# Reshaping a minibinder against bacterial dihydrofolate reductase

The starting design is a largely helical, 85-residue minibinder with no reliably modelled position on its target, bacterial dihydrofolate reductase. All structures and binding effects here come from computation rather than experiment.

Target sequence: MKNLSIIAAVAKGGAIGKNGGLLCHISADLQRFKALTTGHTIVMGRRTFDSLPKGALPNRRNIVITRNPQFSAPGVEVALSVEDAFRMAESDGEVFVIGGEQIYRATLPFASRLYLTEIDATFFGADAFFPDVNWKEWRETLREHHQSDDRNPHPYSFVNYER

Starting binder: QDDEEEEDEFLNLADRAAFRLLYFLSRNNPDFTDEDDEDFDQRLLRYLRALFRELFDDDRAFRRAFQIIEDYFFLYDDDDDADRQ

Predicted structure:
């Protein structure tokens, strides 16, 4: 993959999820996610797709990775493996991996960009985690810090990394 | 300290309840099969606002749960791009 990016919201300790869902909702992060991914290809695991309340996201090529060859959904292209997804998106521009844990782990070795939301909080009972990153390989290129407020209960930063 | 942890858990529970209800209604209600109907989305938002007002007597919890619903409707809305074209 020439142009593979990972986008994720990550709390202290690498936590990304609990009980099949997000650790917390940040309105600005959803807006950033839409702005970054619109017009591009998104790649996700089946569990992440199932968390989308209205299914496939519009104005994006939606690729869902699952081992179930019978899986089908409107607006979705199905890949049977990470390698299959990479082959399907070979001629695409920027490709965004949007989760979950197993897909992040499998795709991180091929990524050249990370779009992280670093949440300055610890979430008790988190059961999904972002893979360990060899930070020596990565260069931070942007950091925007945001204070907590009435709509966003925890401080967070939008952070871009490249290699 | 403990009060902040309990409030965070309550808000997280409201977040998950909002996601699960939206997901259930979107996937298991035949009326969701026409997802391009903007009048449908506004009717659903109005219904969810009324339901959540009954479930969450705390105005902060209500505003948070409903904000999550609106943000996900924003994620599926592309009117801004259409208007700029």
């Amino acid at each position: 993959m020439k142009n593979l990016s990972i986008i994720a919201a990550v709390a202290k300790g690498g936590a990304i999820g609990k009980n099949g869902g997000l650790l917390c909702h940040i309105s600005a992060d959803l807006q950033r996610f839409k702005a970054l991914t619109t017009g591009h290809t998104i790649v996700m695991g089946r569990r992440t797709f199932d968390s989308l309340p209205k299914g496939a996201l519009p104005n994006r090529r939606n690729i869902v990775i699952t081992r179930n060859p019978q899986f089908s959904a409107p607006g979705v292209e199905v890949a049977l493996s990470v390698e299959d997804a990479f082959r399907m998106a070979e001629s695409d521009g920027e490709v965004f991996v949007i989760g979950g844990e197993q897909i992040y782990r499998a795709t991180l070795p091929f990524a050249s960009r990370l779009y992280l939301t670093e949440i300055d909080a610890t979430f008790f009972g988190a059961d999904a985690f972002f893979p360990d990153v060899n930070w020596k390989e990565w260069r931070e290129t942007l950091r925007e810090h945001h204070q907590s407020d009435d709509r966003n209960p925890h401080p967070y930063s939008f952070v871009n990394y490249e290699r | 300290q403990d009060d902040e942890e309990e409030e965070d858990e309550f808000l997280n529970l409201a977040d998950r309840a909002a996601f699960r209800l939206l997901y259930f209604l979107s996937r298991n209600n035949p009326d969701f099969t026409d997802e391009d109907d903007e009048d449908f989305d506004q009717r659903l938002l109005r219904y969810l606002r009324a339901l959540f007002r009954e479930l969450f007597d705390d105005d902060r919890a209500f505003r948070r749960a409903f904000q999550i619903i609106e943000d996900y409707f924003f994620l599926y809305d592309d009117d801004d791009d259409a208007d700029r074209q």

Each candidate carries substitutions in the binder and is compared with the template, the best design so far.

## Around the binder's fourth helix

The first candidate combines p.Ile68Gln, p.Phe74Glu and p.Tyr76Ile, which together are expected to hurt. Helix 4 loses aromatic rings and gains polar groups, but with no dependable pose before or after, contacts cannot explain the result.

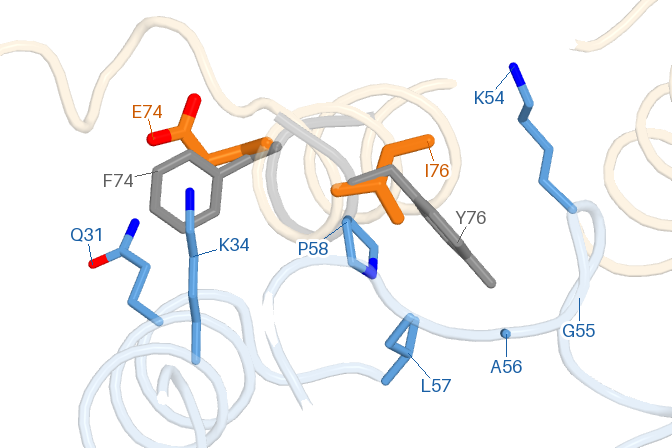
Substitutions p.Tyr76Ile and p.Phe74Glu with target Gln31, Lys34 and Lys54 to Pro58, showing old side chains in gray, new ones in orange and target residues in blue. Throughout, dashed lines are the polar contacts of just the one model drawn; the discussion ignores those that don't recur across predictions.

Together, p.Ile68Leu, p.Asp71Val and p.Tyr76Phe are predicted to be harmful. Helix 4 gives up a carboxylate and a hydroxyl, both able to form hydrogen bonds, and its placement stays uncertain.

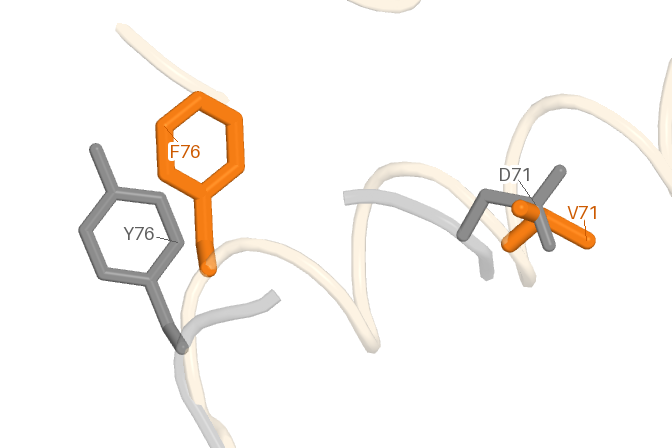
Substitutions p.Tyr76Phe and p.Asp71Val, with the old binder overlaid on the new pose and no target residue near enough to draw.

The set p.Asp8Glu, p.Ser26Asn and p.Leu75Arg is expected to hurt. The first two are modest changes in helix 1, while the third puts a charge at a hydrophobic position in helix 4. No reliable pose emerges to separate their effects.

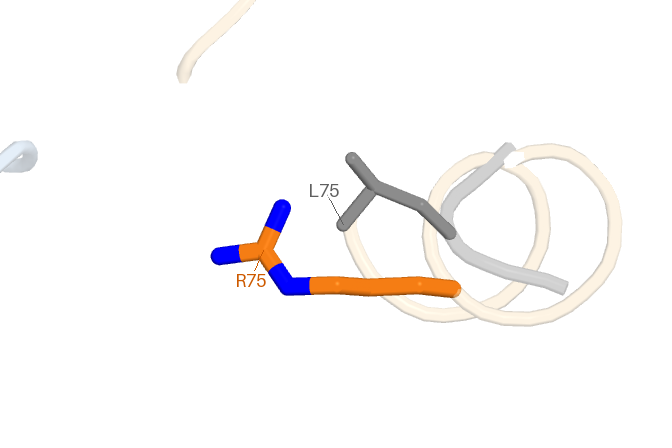
Substitution p.Leu75Arg, with the old binder overlaid on the new pose and no target residue within drawing range.

Pairing p.Arg64His with p.Leu75Ala is predicted to be harmful, again without a trustworthy pose. Both shorten side chains in helix 4. Both candidates that replace Leu75 fare worse, hinting that its hydrophobic bulk matters, though neither tests it alone.

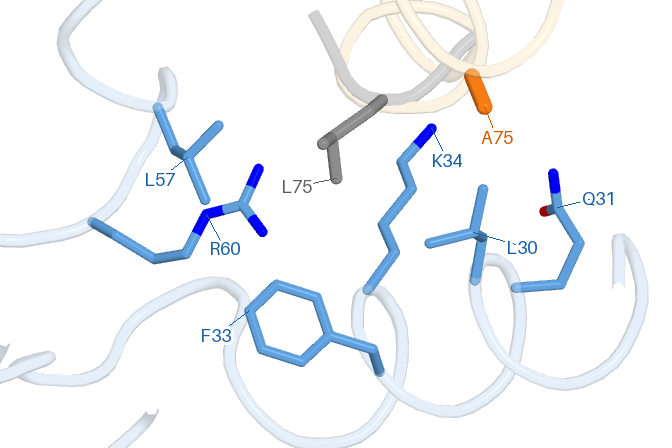
Substitution p.Leu75Ala with target Leu30, Phe33, Lys34 and Leu57.

Combining p.Arg64Trp, p.Phe74Tyr and p.Asp78His is expected to make little difference, although a pose now appears. Trp64 rests against target His25, Arg151 and Pro153. Tyr74 lies on target Gln31 and Lys34, its backbone hydrogen-bonding to the latter, and loop residue His78 meets target Pro58. The starting design remains the template.

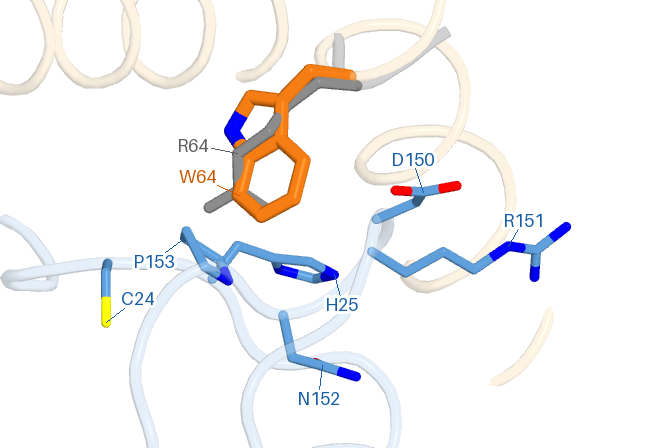
Substitution p.Arg64Trp with target His25, Arg151 and Pro153.

On its own, p.Ile68Val is expected to help. The binder now has a defined pose, with Val68 of helix 4 against target His25. Valine is one carbon smaller than isoleucine, and the candidates with longer glutamine or leucine fared worse, so this spot may suit a compact side chain. This candidate becomes the template.

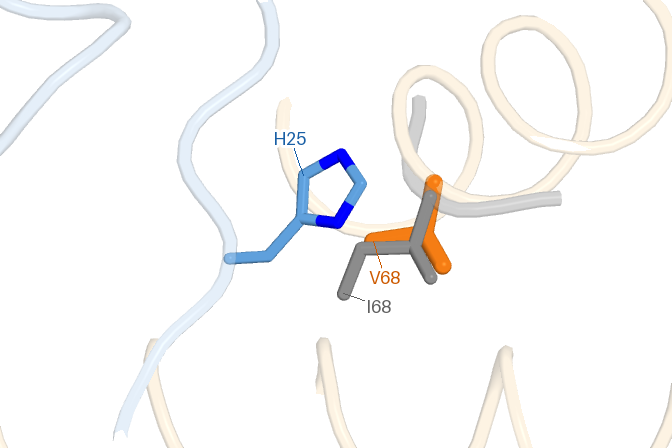
Substitution p.Ile68Val with target His25.

## Helix 1 and the target's loops

The substitution p.Tyr23Val is predicted to be harmless but brings no gain. Tyr23 hydrogen-bonds to the backbone of target Asp50 and covers Ser51 to Pro53; valine reaches only Pro53. Binder Phe19 picks up target Ser51, perhaps compensating, while binder Asp78 loses a backbone hydrogen bond to target Asn59. The template stands.

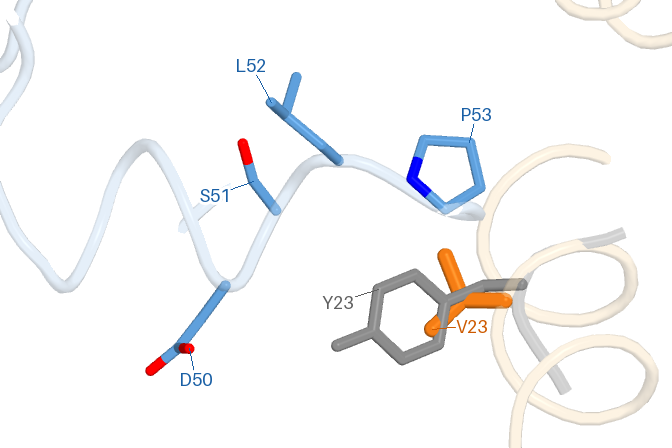
Substitution p.Tyr23Val with target Asp50 to Pro53.

Little change is expected from p.Arg16Gln. Arginine only grazes target Lys18 and Leu22, and glutamine holds no lasting contact, so there seems little to lose. Binder Arg27 gains a hydrogen bond to the backbone of target Phe49, but the substitution is not kept.

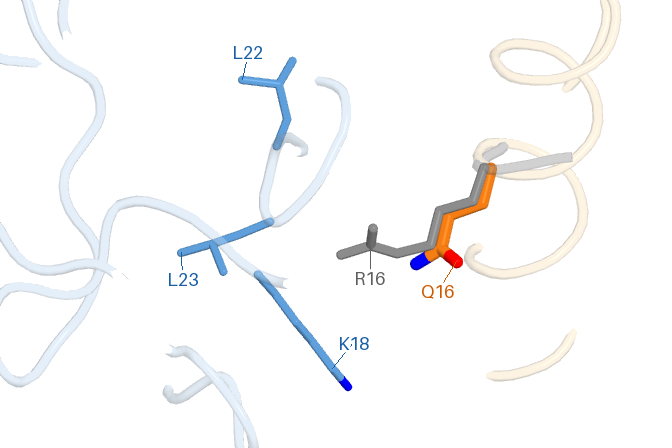
Substitution p.Arg16Gln with target Lys18, Leu22 and Leu23.

The pair p.Asp15Ala and p.Arg64His is predicted to be helpful and enters the template. Asp15 brushes target His25 and Arg64 lies against target Pro153, yet neither replacement makes steady contact. Instead the pose shifts: binder Glu9 forms a salt bridge with target Lys18, Phe19 meets target Lys54, and Arg20 hydrogen-bonds to the backbone of target Asp50. Binder Leu22 and Tyr23 leave target Pro53, and Tyr23 loses its bond to target Asp50. The benefit may come from this repositioning and cannot be assigned to either substitution.

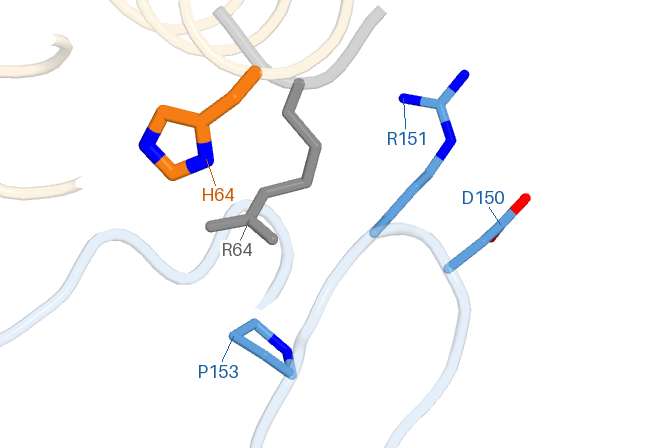
Substitution p.Arg64His with target Asp150, Arg151 and Pro153.

## Around target Pro53 and Lys54

A lone p.Tyr72Trp in helix 4 is expected to hurt. Either ring sits on target Pro53, but with tryptophan, binder Leu75 loses its own contact with that proline. The larger ring may crowd its neighbor away.

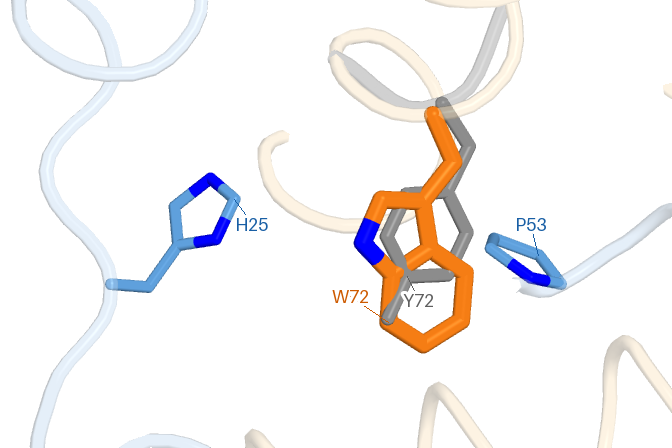
Substitution p.Tyr72Trp with target His25 and Pro53.

With p.Tyr76Glu, the predicted effect is severely harmful. Tyr76 lies along target Pro53, Lys54, Gly55, Leu57 and Pro58, hydrogen-bonding to the backbone of Lys54 and Gly55. With glutamate, the binder has no reliable pose. This loop appears to need both a broad ring and a hydrogen-bonding hydroxyl, consistent with the earlier isoleucine and phenylalanine candidates.

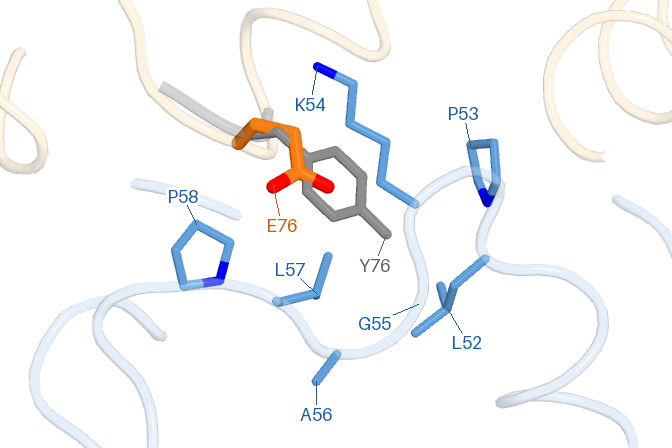
Substitution p.Tyr76Glu with target Leu52 to Pro58.

The trio p.Glu5Asp, p.Phe19Trp and p.Arg63Leu is expected to hurt badly. In the template, Glu5 touches target Phe123, Phe19 covers target Pro53 and Lys54, and Arg63 has no steady partner. Afterward, no dependable pose remains. Tryptophan may be too bulky at position 19, but it is not tested alone.

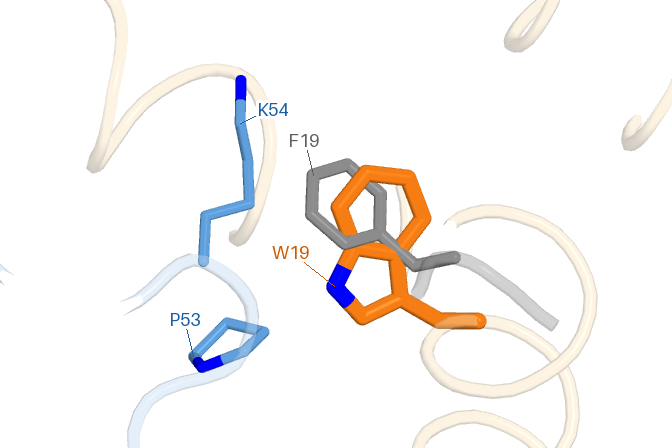
Substitution p.Phe19Trp with target Pro53 and Lys54.

Together, p.Phe19His, p.Tyr23Val and p.Phe74Trp are expected to help greatly, and all three join the template. Position 19 leaves target Pro53 and Lys54 for Ser51, where histidine's polar ring both packs and hydrogen-bonds to the backbone. Position 23 trades its packing and hydrogen bond with target Lys54 for contact with Ser51 and Pro53. Trp74 keeps phenylalanine's contacts with target Gln31 and Lys34.

The pose shifts too. Binder Asp8 reaches target Pro153, Asn12 hydrogen-bonds to target His154, and Arg16 nears the like-charged target Lys18. Binder Glu9 loses its salt bridge, and Arg20 its bonds to the backbone of target Asp50 and Leu52. Smaller residues at 19 and 23 may let helix 1 settle better, though valine alone was neutral in an earlier template.

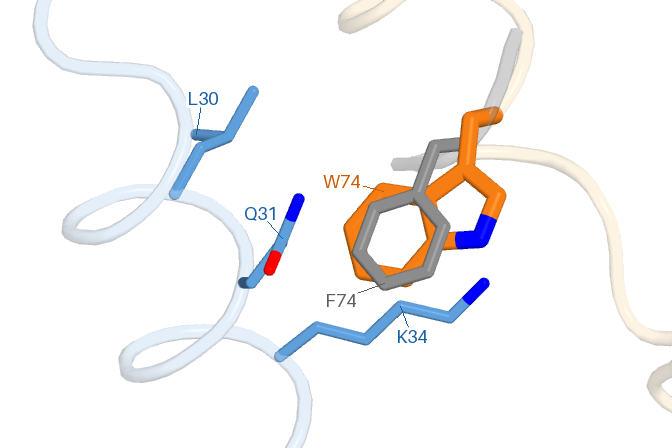
Substitution p.Phe74Trp with target Leu30, Gln31 and Lys34.

## Along helices 1 and 4

Making p.Arg16Lys and p.Arg20Gln is predicted to be harmless, with no advantage that would change the template. Arg16 rests on target Leu22 and hydrogen-bonds to the backbone of Leu23; lysine bonds to the backbone of target Lys18 instead. Gln20 loses arginine's bond to the backbone of target Asn19 and only skims that residue. These polar contacts seem replaceable.

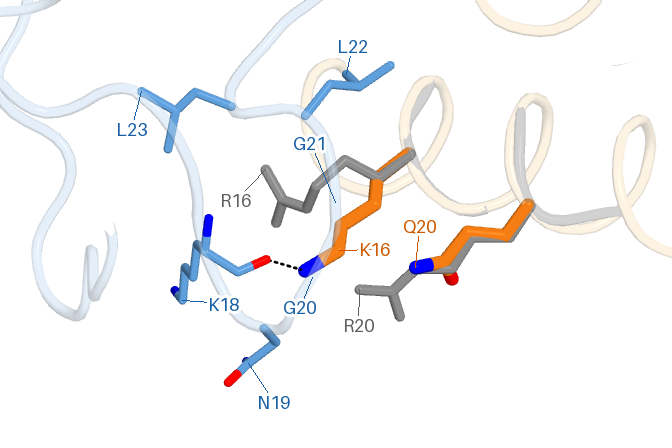
Substitutions p.Arg16Lys and p.Arg20Gln with target Lys18 to Leu23.

The combination p.Ala15Pro, p.Asp41Glu and p.Asp71Phe is predicted to be very harmful. Beforehand, Ala15 grazes target His25, Asp41 in helix 3 forms a salt bridge with target Lys54, and Asp71 nestles against target His25 and Ser27, hydrogen-bonding to both. The candidate has no reliable pose. Proline may disrupt helix 1, and phenylalanine, like the earlier valine, cannot make Asp71's side-chain bonds; either could contribute.

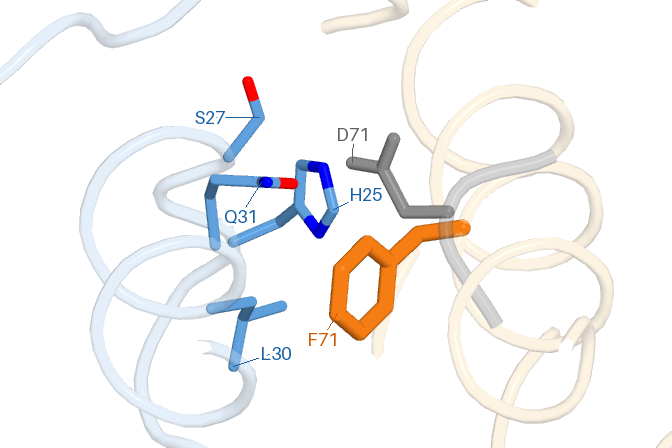
Substitution p.Asp71Phe with target His25, Ser27, Leu30 and Gln31.

In helix 1, p.Asn12Asp, p.Arg20Tyr and p.Ser26Phe are jointly expected to help and are carried forward. Asp12 keeps asparagine's packing and hydrogen bond with target His154. Position 20 moves its hydrogen bond from the backbone of target Asn19 to that of Lys18. Phe26 extends serine's contact with target Pro53 to Lys54, and binder Arg27 gains a bond to the backbone of target Asp50. Added packing and less positive charge near the target's lysines are both plausible reasons.

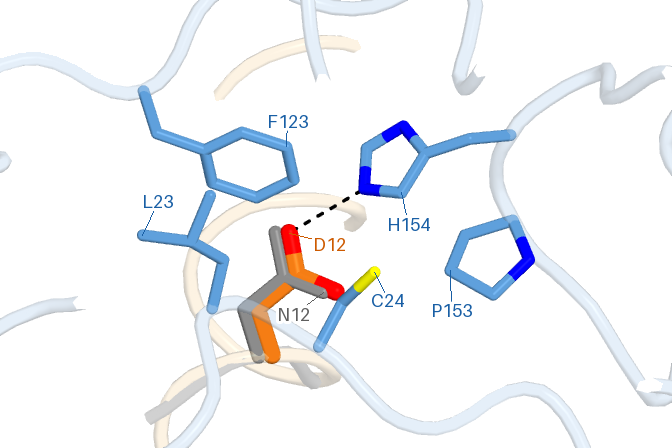
Substitution p.Asn12Asp with target Leu23, Phe123, Pro153 and His154.

## The loop after helix 4

No real change is expected from p.Asp77Thr. Aspartate only brushes target Lys34, whereas threonine hydrogen-bonds to it through both backbone and side chain. Binder Asp79 adds a backbone bond to that lysine, and Tyr72 reaches target Leu30. The extra contacts bring no predicted gain, so the template stays.

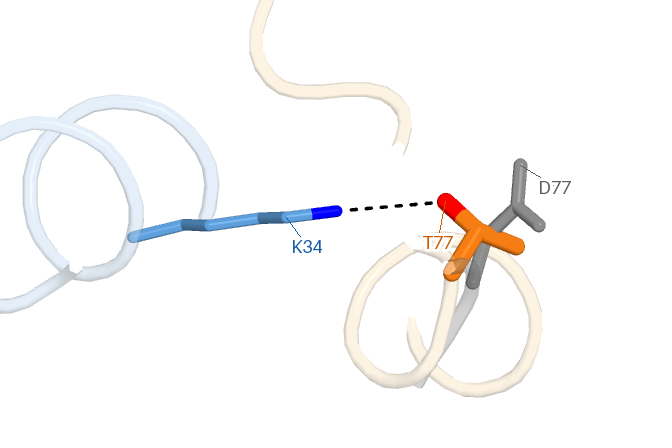
Substitution p.Asp77Thr with target Lys34.

The set p.Asp41Asn, p.Asp78Thr and p.Ala82Pro is predicted to be neutral and is not kept. Position 41, without a steady partner in this template, now grazes target Lys54. Position 78 exchanges a faint touch on target Asn59 for packing on Pro58. Position 82, in helix 5, makes no lasting contact either way. All three appear peripheral.

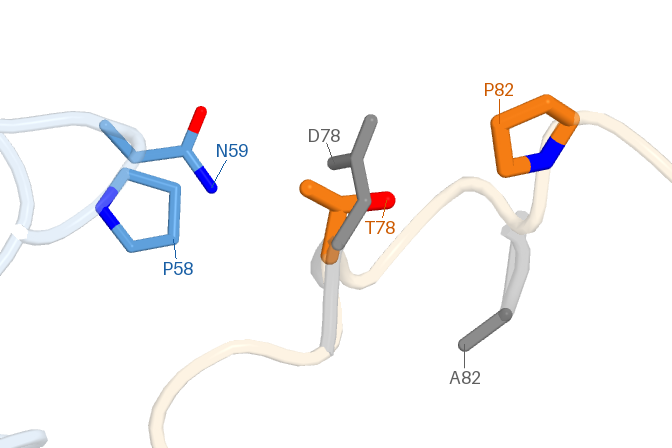
Substitutions p.Asp78Thr and p.Ala82Pro with target Pro58 and Asn59.

## The whole interface

The best design carries p.Asn12Asp, p.Asp15Ala, p.Phe19His, p.Arg20Tyr, p.Tyr23Val, p.Ser26Phe, p.Arg64His, p.Ile68Val and p.Phe74Trp. It has a confidently modelled interface and is predicted to bind far better than the start.

Final binder: QDDEEEEDEFLDLAARAAHYLLVFLFRNNPDFTDEDDEDFDQRLLRYLRALFRELFDDDRAFRHAFQVIEDYFWLYDDDDDADRQ

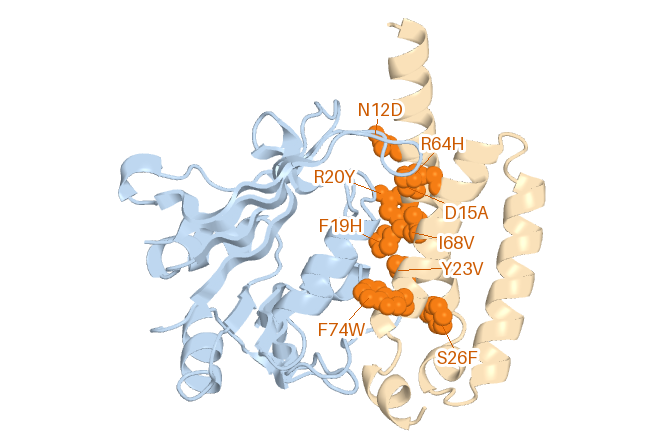
The final complex, with the target in pale blue, the binder in pale orange and side chains that differ from the start as orange spheres.

The predictions favor an interface carried by helices 1 and 4. In helix 4, single substitutions support tyrosine at 76 along the target's Lys54 to Pro58 loop, tyrosine over tryptophan at 72, and compact valine at 68 against target His25. Combined changes suggest a hydrogen-bonding aspartate at 71 for target His25 and Ser27, an aromatic ring at 74 over target Gln31 and Lys34, and leucine at 75 against target Leu30, Phe33, Lys34 and Leu57. Binder Arg60 and Arg63 also form modelled salt bridges with target Asp150.

In helix 1, the favored arrangement has polar His19 and small Val23 at target Ser51, Phe26 over target Pro53 and Lys54, and a hydrogen-bonding residue at 12 facing target His154. Binder positions 16, 77 and 78 appear tolerant.

The clearest things to avoid are glutamate at 76 and extra bulk at 72. With less certainty, the predictions also disfavor tryptophan at 19, proline at 15, hydrophobic residues at 71, and a charged or very small residue at 75.